# A nanobody against a DUF4911 domain-containing protein

The starting design is a nanobody (VHH) with no well-defined position on its target, a DUF4911 domain-containing protein. All structures and changes in binding described here come from computation, and none has been measured.

Target sequence: MKSYEYIISTDKYNIDFINKVVEAYEGLAIIRTLDRKEGLIKLLTNTYFIDDINLLIDKFRKNGIDMKILEERVWKGEL

Starting nanobody: EVQLLESGGGLVQPGGSLRLSCAASGFTFSKYPMSWVRQAPGKGPEWVSGIIGNGGFTYYARSVEGRFTISRDNSKNTLYLQMNSLRAEDTAVYYCAKADGDSDSDSDGTNYHRGQGTLVTVSS

In silico complex, binder last:
């Protein structure tokens, strides 16, 4: 099992809401804000949950939350 | 400046219903997700529900899911919480909360504006 990360651009006004939704799915993922003014966030999960995360992102998009995946990759506990 | 005014709290029997309102001013209401946060005596804040700016996406804490309904009317700058099947553990001061999207804080998203709150007491 490996960590997996998404780098996402969104409207800064939605960051806290996205955090709360993700928190409601206990153990699914962790959100870190990389740049609040530019709406840049990191979503950390594991490879078992990639499909669940993609479905959640689609649900956000279908409901008017702009989420642009800038990068996604296996996370090695870093940078 | 941002102003949030909660109302609609009161004393109600278990199983009863209340509808909370939050009048918002000082910002473009439809741009911001809104939340209801409650705080019981001697306890920390609990985010019970939230709603996206256009109203199309909501969340609920497990403790209230199926019983509470969040909604907003962007034409009236008003947030609502319909509370049904109330229980003693729902007793708390309820606050309307607006996310502070302009903050430089990189904390866990705890920067927000809230009003004075409205007290809900569920007593049997």
């Amino acid at each position: 099992m490996k960590s997996y990360e998404y780098i996402i651009s969104t409207d800064k006004y939605n960051i806290d809401f996205i955090n709360k939704v993700v928190e409601a799915y206990e153990g699914l993922a962790i959100i870190r804000t990389l740049d609040r003014k530019e709406g840049l966030i990191k979503l950390l999960t594991n490879t078992y949950f990639i499909d669940d995360i993609n479905l959640l992102i689609d649900k956000f998009r279908k409901n008017g939350i702009d989420m642009k995946i800038l990068e996604e990759r296996v996370w090695k506990g870093e940078l | 400046e941002v102003q949030l005014l909660e109302s609609g709290g009161g004393l109600v029997q278990p199983g009863g219903s209340l509808r909370l309102s939050c009048a918002a001013s000082g910002f473009t209401f439809s741009k911001y997700p809104m939340s209801w946060v409650r705080q019981a005596p001697g306890k920390g804040p609990e985010w019970v529900s939230g709603i996206i700016g256009n109203g199309g996406f909501t969340y609920y804490a497990r403790s209230v899911e199926g019983r509470f309904t969040i909604s907003r009317d962007n034409s009236k700058n008003t947030l609502y919480l319909q509370m049904n099947s109330l229980r003693a553990e729902d007793t708390a001061v309820y606050y309307c909360a607006k996310a502070d999207g302009d903050s430089d804080s990189d904390s866990d998203g705890t920067n927000y504006h809230r009003g004075q709150g409205t007290l809900v007491t569920v007593s049997s």

Residues are numbered sequentially along each chain, rather than by an antibody convention. Each mutant is made from, and compared with, the baseline, meaning the best design so far. Its substitutions are carried forward only if it becomes the new baseline.

## The three CDR loops

The first mutant, Ile52→Asp/Ala99→Asp, has reduced predicted binding. It replaces nonpolar side chains in the binder's CDR2 and CDR3 with carboxylates, which are costly to take out of water. Neither design docks reliably, however, so no particular contact can be blamed.

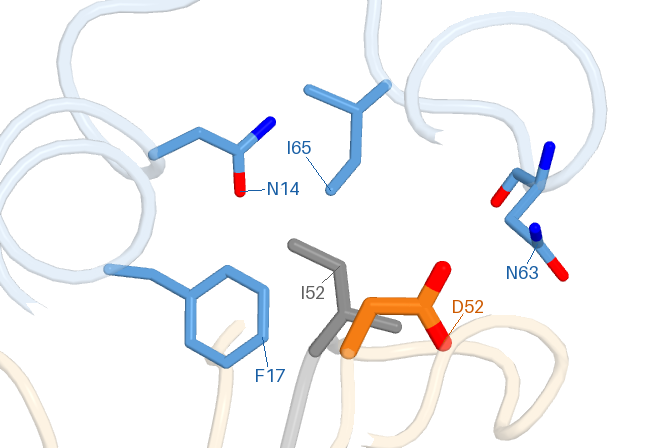
Ile52→Asp with target Asn14, Phe17, Asn63 and Ile65; close-ups show the old side chain in gray, the new one in orange and target residues in blue. Each close-up shows one of several predicted models, with close polar atoms joined by dashes; some don't hold up in repeat predictions, and the text doesn't count them.

Phe57→Trp, in CDR2, is predicted to be roughly neutral. Exchanging one flat aromatic side chain for a larger one leaves the nanobody's placement unresolved.

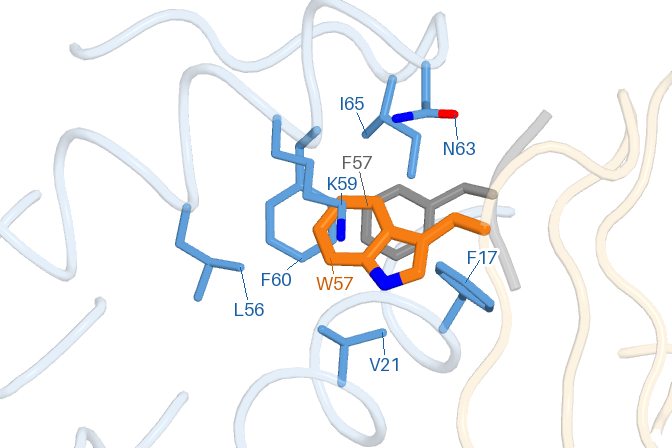
Phe57→Trp among target residues including Phe17, Lys59, Phe60 and Asn63.

With Pro33→Met/Asp104→Glu, computed binding goes down. CDR1 trades a rigid ring for a flexible chain, and an acidic side chain in CDR3 grows by one carbon. There is no dependable complex to explain the loss.

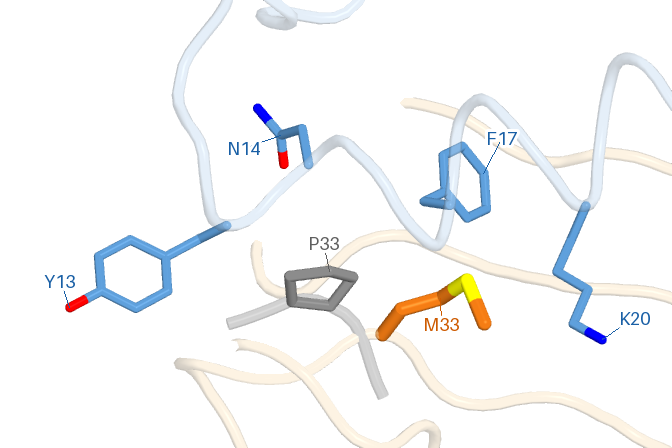
Pro33→Met with target Tyr13, Asn14, Phe17 and Lys20.

Pro33→Leu/Asp102→Pro also lowers predicted affinity. It lifts a backbone constraint from CDR1 and imposes one on CDR3, while removing a charge. The binding mode remains uncertain, and the two effects cannot be separated.

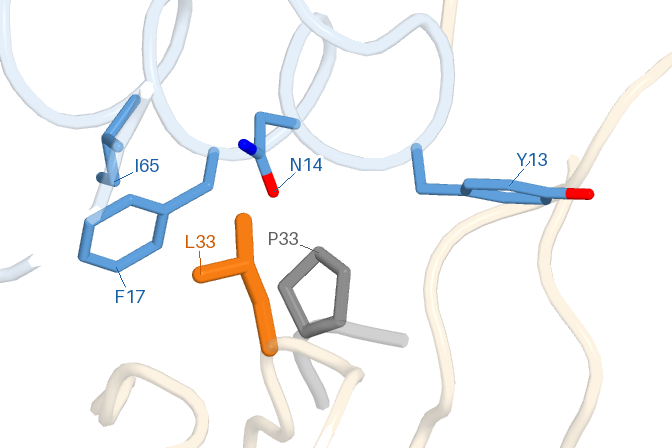
Pro33→Leu with target Tyr13, Asn14, Phe17 and Ile65.

For Tyr32→Ile/Ser105→Asp, predicted binding is essentially unchanged. A branched aliphatic group in CDR1 and an extra negative charge in CDR3 together bring no definite orientation on the target.

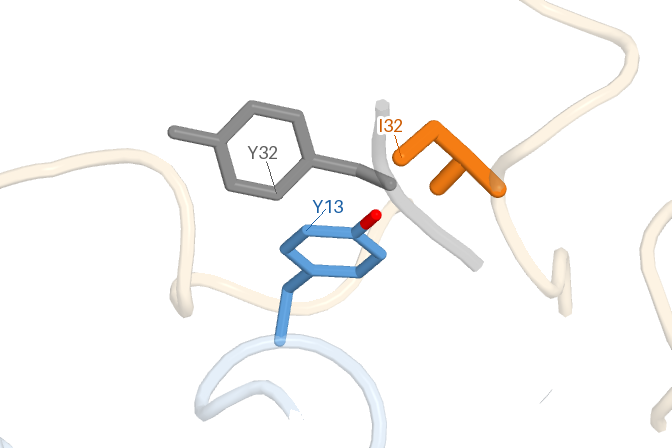
Tyr32→Ile with target Tyr13.

Gly56→Ala is predicted to be deleterious. It adds only a methyl group to CDR2, and without a trustworthy pose the cause is unclear.

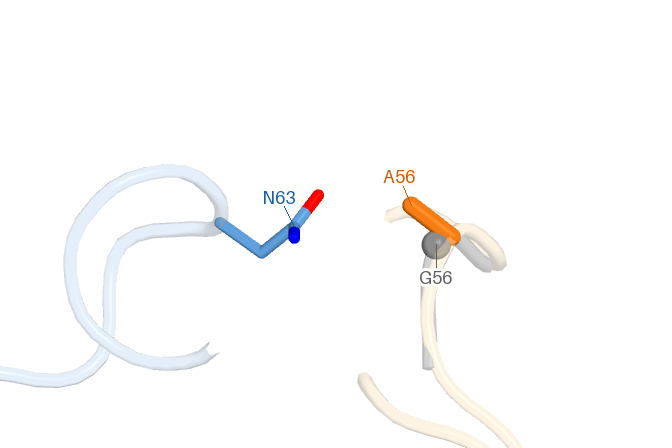
Gly56→Ala with target Asn63, the old binder superimposed on the new pose.

Pro33→Ala reduces predicted binding. This time the CDR1 proline is replaced on its own. Contacts are still undefined, but the result, like those of the methionine and leucine double mutants, suggests that the ring's shape or stiffness is useful.

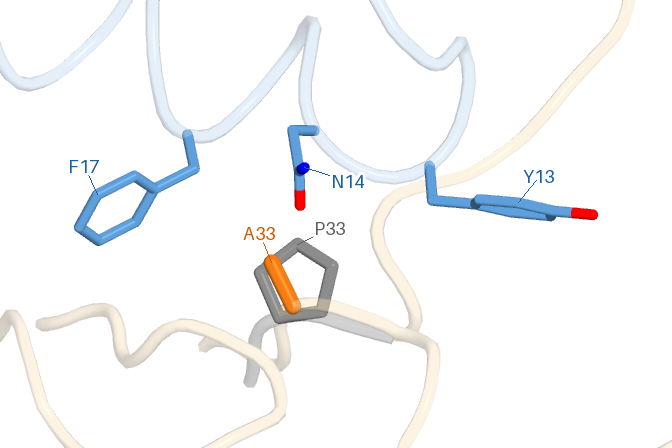
Pro33→Ala with target Tyr13, Asn14 and Phe17.

With Gly50→Val, at the base of CDR2, predicted affinity falls. A branched side chain may crowd a site that previously held none, although the docking is too uncertain to confirm this.

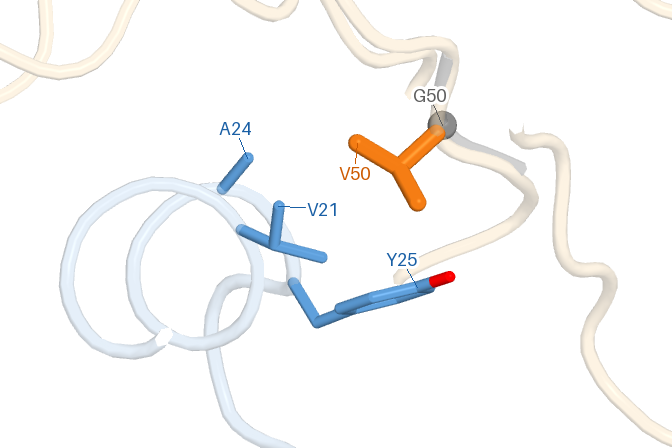
Gly50→Val with target Val21, Ala24 and Tyr25, the old binder superimposed on the new pose.

Asp100→His/Asp104→Tyr sends computed binding down. Two CDR3 carboxylates give way to aromatic rings, making the loop bulkier and less acidic, but no settled interface emerges to show why that matters. The starting design is still the baseline.

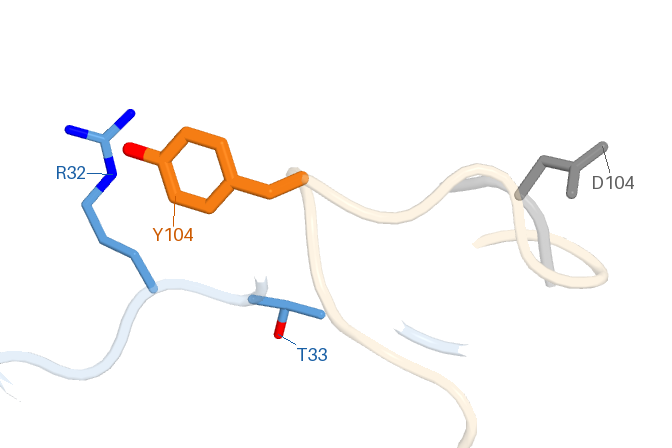
Asp104→Tyr with target Arg32 and Thr33, the old binder superimposed on the new pose.

## CDR2 and the target helices around Phe17

Phe57→Met greatly improves predicted binding and becomes the baseline. The nanobody, previously without a clear position, now adopts a defined pose in which its Met57 lies against target Phe17, Lys59, Phe60 and Asn63. Methionine is hydrophobic like phenylalanine and tryptophan, but slender and flexible. It probably fits among the target's rings and side-chain stems in a way that neither rigid aromatic can.

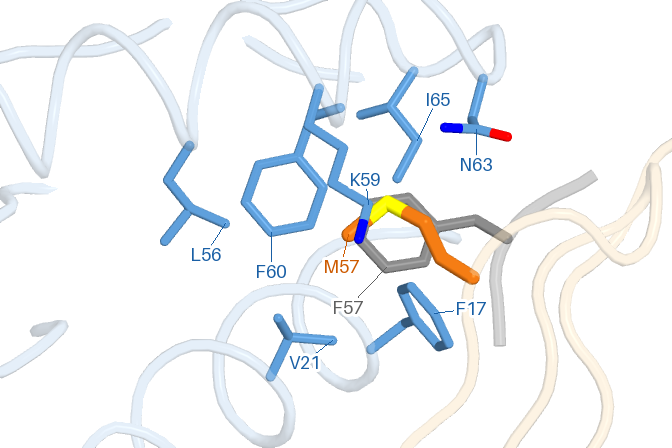
Phe57→Met among target residues including Phe17, Lys59, Phe60 and Asn63.

With Ile52→Asn/Thr110→Pro, predicted affinity rises, and both substitutions join the baseline. Binder Ile52 rests against target Phe17, Asn63 and Ile65. Asparagine keeps the Phe17 contact, gives up Ile65 and hydrogen-bonds to the backbone of Asn63, while binder Pro33 gains a contact with target Tyr13. Position 110, in CDR3, has no persistent target contact before or after. The neutral amide, able to donate a hydrogen bond as the earlier aspartate cannot, is a plausible source of the gain, but neither substitution is tested alone.

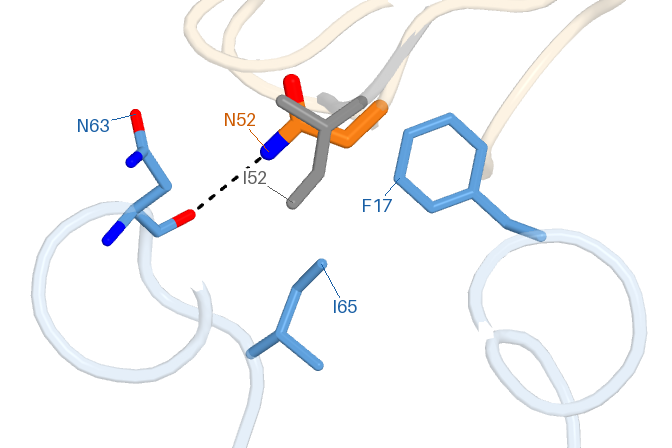
Ile52→Asn with target Phe17, Asn63 and Ile65.

Tyr59→Glu is predicted to be deleterious. The binder's tyrosine covers target Phe17, Lys20 and Val21, whereas glutamate meets Val21 and Ala24. Binder Met57 also picks up Val21, without making up the difference. A smaller, charged group seems a poor replacement on this largely nonpolar helix face.

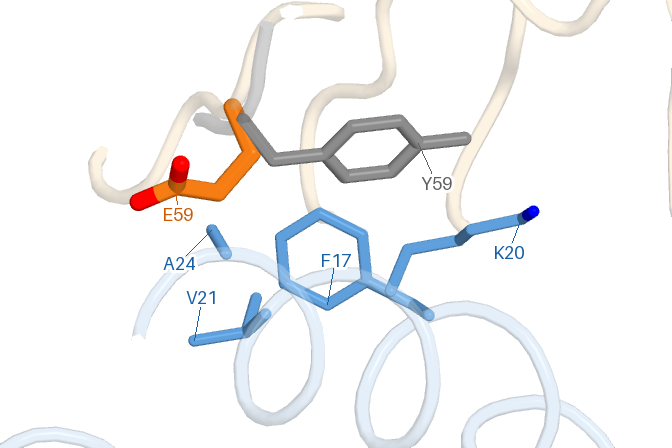
Tyr59→Glu with target Phe17, Lys20, Val21 and Ala24.

On making Met57→Phe, computed binding goes down sharply. The restored ring touches all of methionine's partners and adds target Val21 and Leu56, but binder Pro33 loses target Tyr13. The bulkier group may shift the nanobody at the expense of CDR1. A wider set of contacts at one position need not mean a better overall fit.

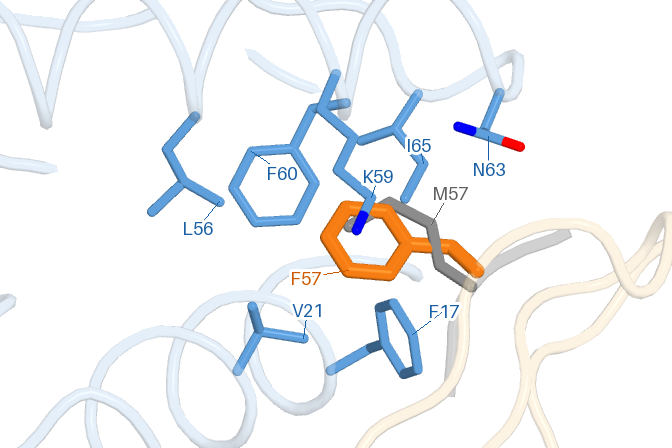
Met57→Phe among target residues including Phe17, Val21, Leu56 and Phe60.

Tyr59→Phe greatly reduces predicted binding, although it removes only a hydroxyl. The ring still lies on target Phe17 and Val21 but exchanges Lys20 for Tyr25. Both replacements at this position lose target Lys20, which suggests that the site favors a ring with a polar tip. No hydrogen bond is evident, though, and the contacts do not explain the size of the loss.

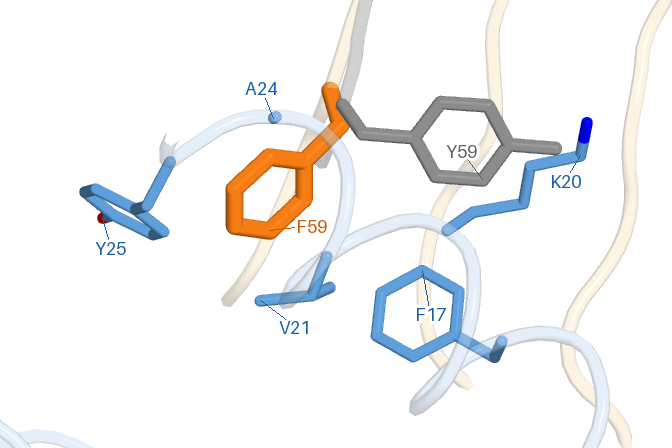
Tyr59→Phe with target Phe17, Lys20, Val21, Ala24 and Tyr25.

## The loops facing target Tyr13 and Asn63

For Pro33→Met/Ala99→His, predicted affinity falls steeply. In the baseline, binder Pro33 sits against the rings of target Tyr13 and Phe17, and binder Ala99 just grazes target Asp16. The mutant no longer has a defined pose. Losing proline's fit against aromatic rings would agree with the earlier results at position 33, but the larger histidine may contribute too.

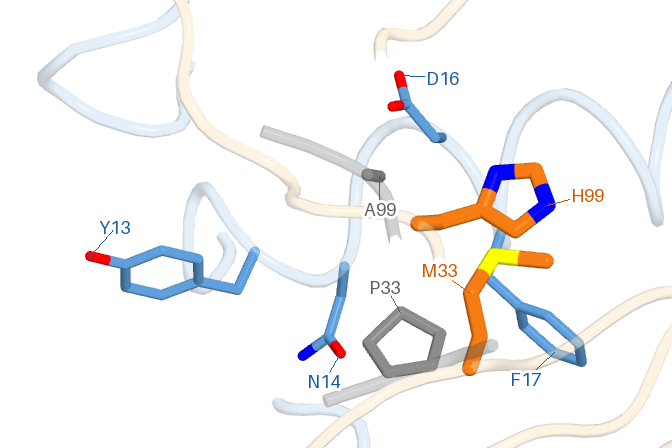
Pro33→Met/Ala99→His with target Tyr13, Asn14, Asp16 and Phe17.

Gly56→Tyr leaves predicted binding about unchanged and is not retained. Like glycine, tyrosine only brushes target Asn63. Binder Asn54 gains packing and a hydrogen bond with that residue, while binder Pro33 loses target Tyr13, and these changes may cancel. Since tyrosine is tolerated here, bulk alone is unlikely to explain the earlier alanine result.

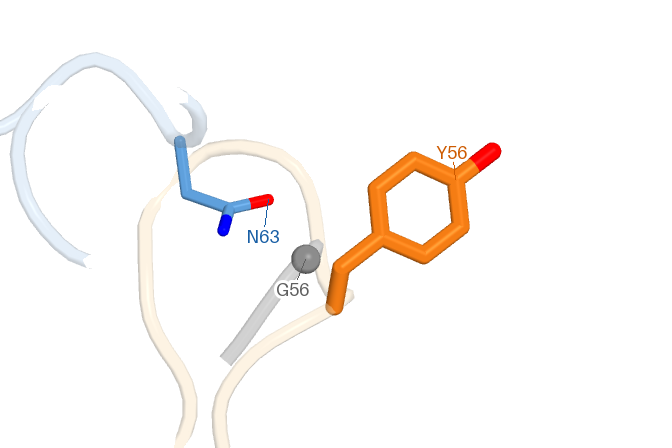
Gly56→Tyr with target Asn63.

Ile51→Trp/Asp102→Val is predicted to be strongly deleterious. Both original residues make only marginal contact, binder Ile51 with target Phe17 and binder Asp102 with target Lys12 and Tyr13, yet the mutant cannot be placed reliably. Tryptophan might distort CDR2, or valine might remove a useful attraction to the lysine.

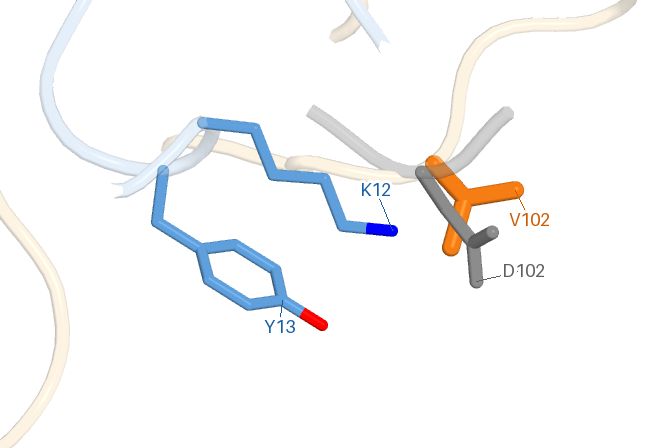
Asp102→Val with target Lys12 and Tyr13.

With Asn52→Ile/Met57→Phe, predicted binding is greatly reduced. CDR2 returns to its starting sequence, giving up the asparagine's hydrogen bond to target Asn63 and the methionine's fit beside target Phe17 and Phe60, and the pose becomes indeterminate again. Binder Pro110 is still present, so it is evidently not enough by itself to position the nanobody.

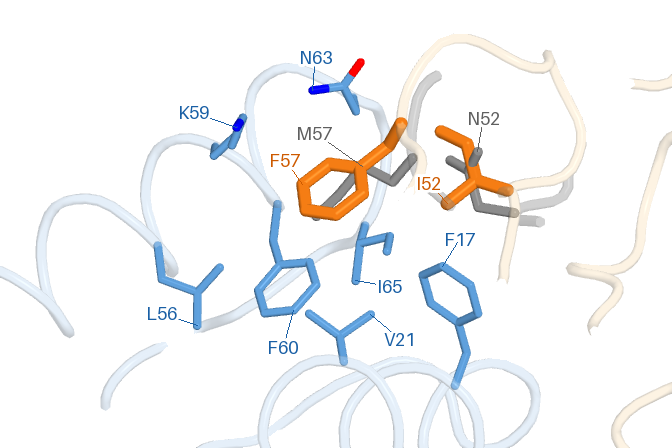
Asn52→Ile/Met57→Phe among target residues including Phe17, Phe60, Asn63 and Ile65.

Gly101→Pro, in CDR3, gives a large rise in predicted affinity and is carried forward. Glycine only skims target Lys12, Tyr13 and Arg36, whereas proline nestles against them. Its ring offers a nonpolar surface to the tyrosine and to the long stems of the basic residues. It may also stiffen a loop rich in glycine, serine and aspartate, lowering the cost of ordering it.

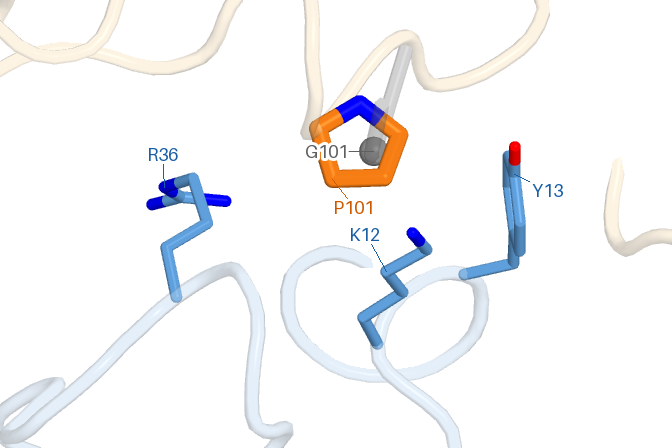
Gly101→Pro with target Lys12, Tyr13 and Arg36.

## The interface as a whole

The best design is Ile52→Asn/Phe57→Met/Gly101→Pro/Thr110→Pro. Its computed binding is far better than that of the starting nanobody, and its interface is predicted with confidence.

Final sequence: EVQLLESGGGLVQPGGSLRLSCAASGFTFSKYPMSWVRQAPGKGPEWVSGINGNGGMTYYARSVEGRFTISRDNSKNTLYLQMNSLRAEDTAVYYCAKADPDSDSDSDGPNYHRGQGTLVTVSS

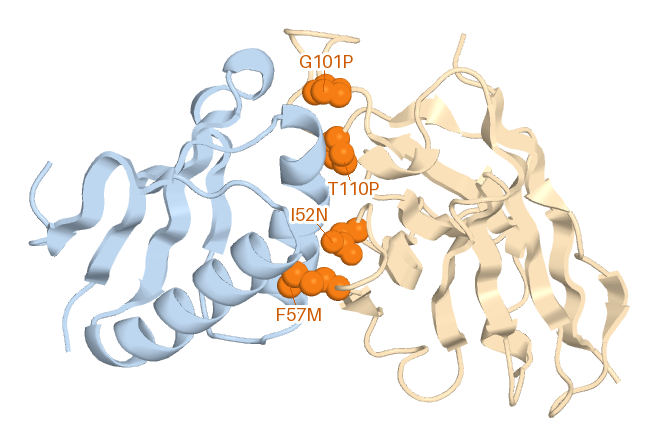
The final complex, with the target in pale blue, the binder in pale orange and side chains that differ from the start as orange spheres.

The predictions favor a binder that surrounds target Phe17 and Tyr13 with closely fitting side chains. In CDR2, this means flexible, hydrophobic methionine at position 57 and tyrosine at 59, lying across target Phe17, Lys20 and Val21. A small neutral amide at 52, bonded to the backbone of target Asn63, also appears suitable, though its benefit is seen only together with Pro110. Compact prolines at binder positions 33 and 101 both engage target Tyr13, as does binder Tyr32.

Around this core, binder Asn54 also hydrogen-bonds to the backbone of target Asn63, and framework Trp47 leans on target Lys20. Binder Arg62 and Asp102 form salt bridges with target Glu26 and Lys12, respectively. None of these supporting contacts is tested in isolation.

The predictions disfavor an aromatic ring at binder position 57, glutamate or phenylalanine at 59, and loss of the proline at 33. At the center of this interface, they reward a matching shape more than a larger side chain or a longer reach.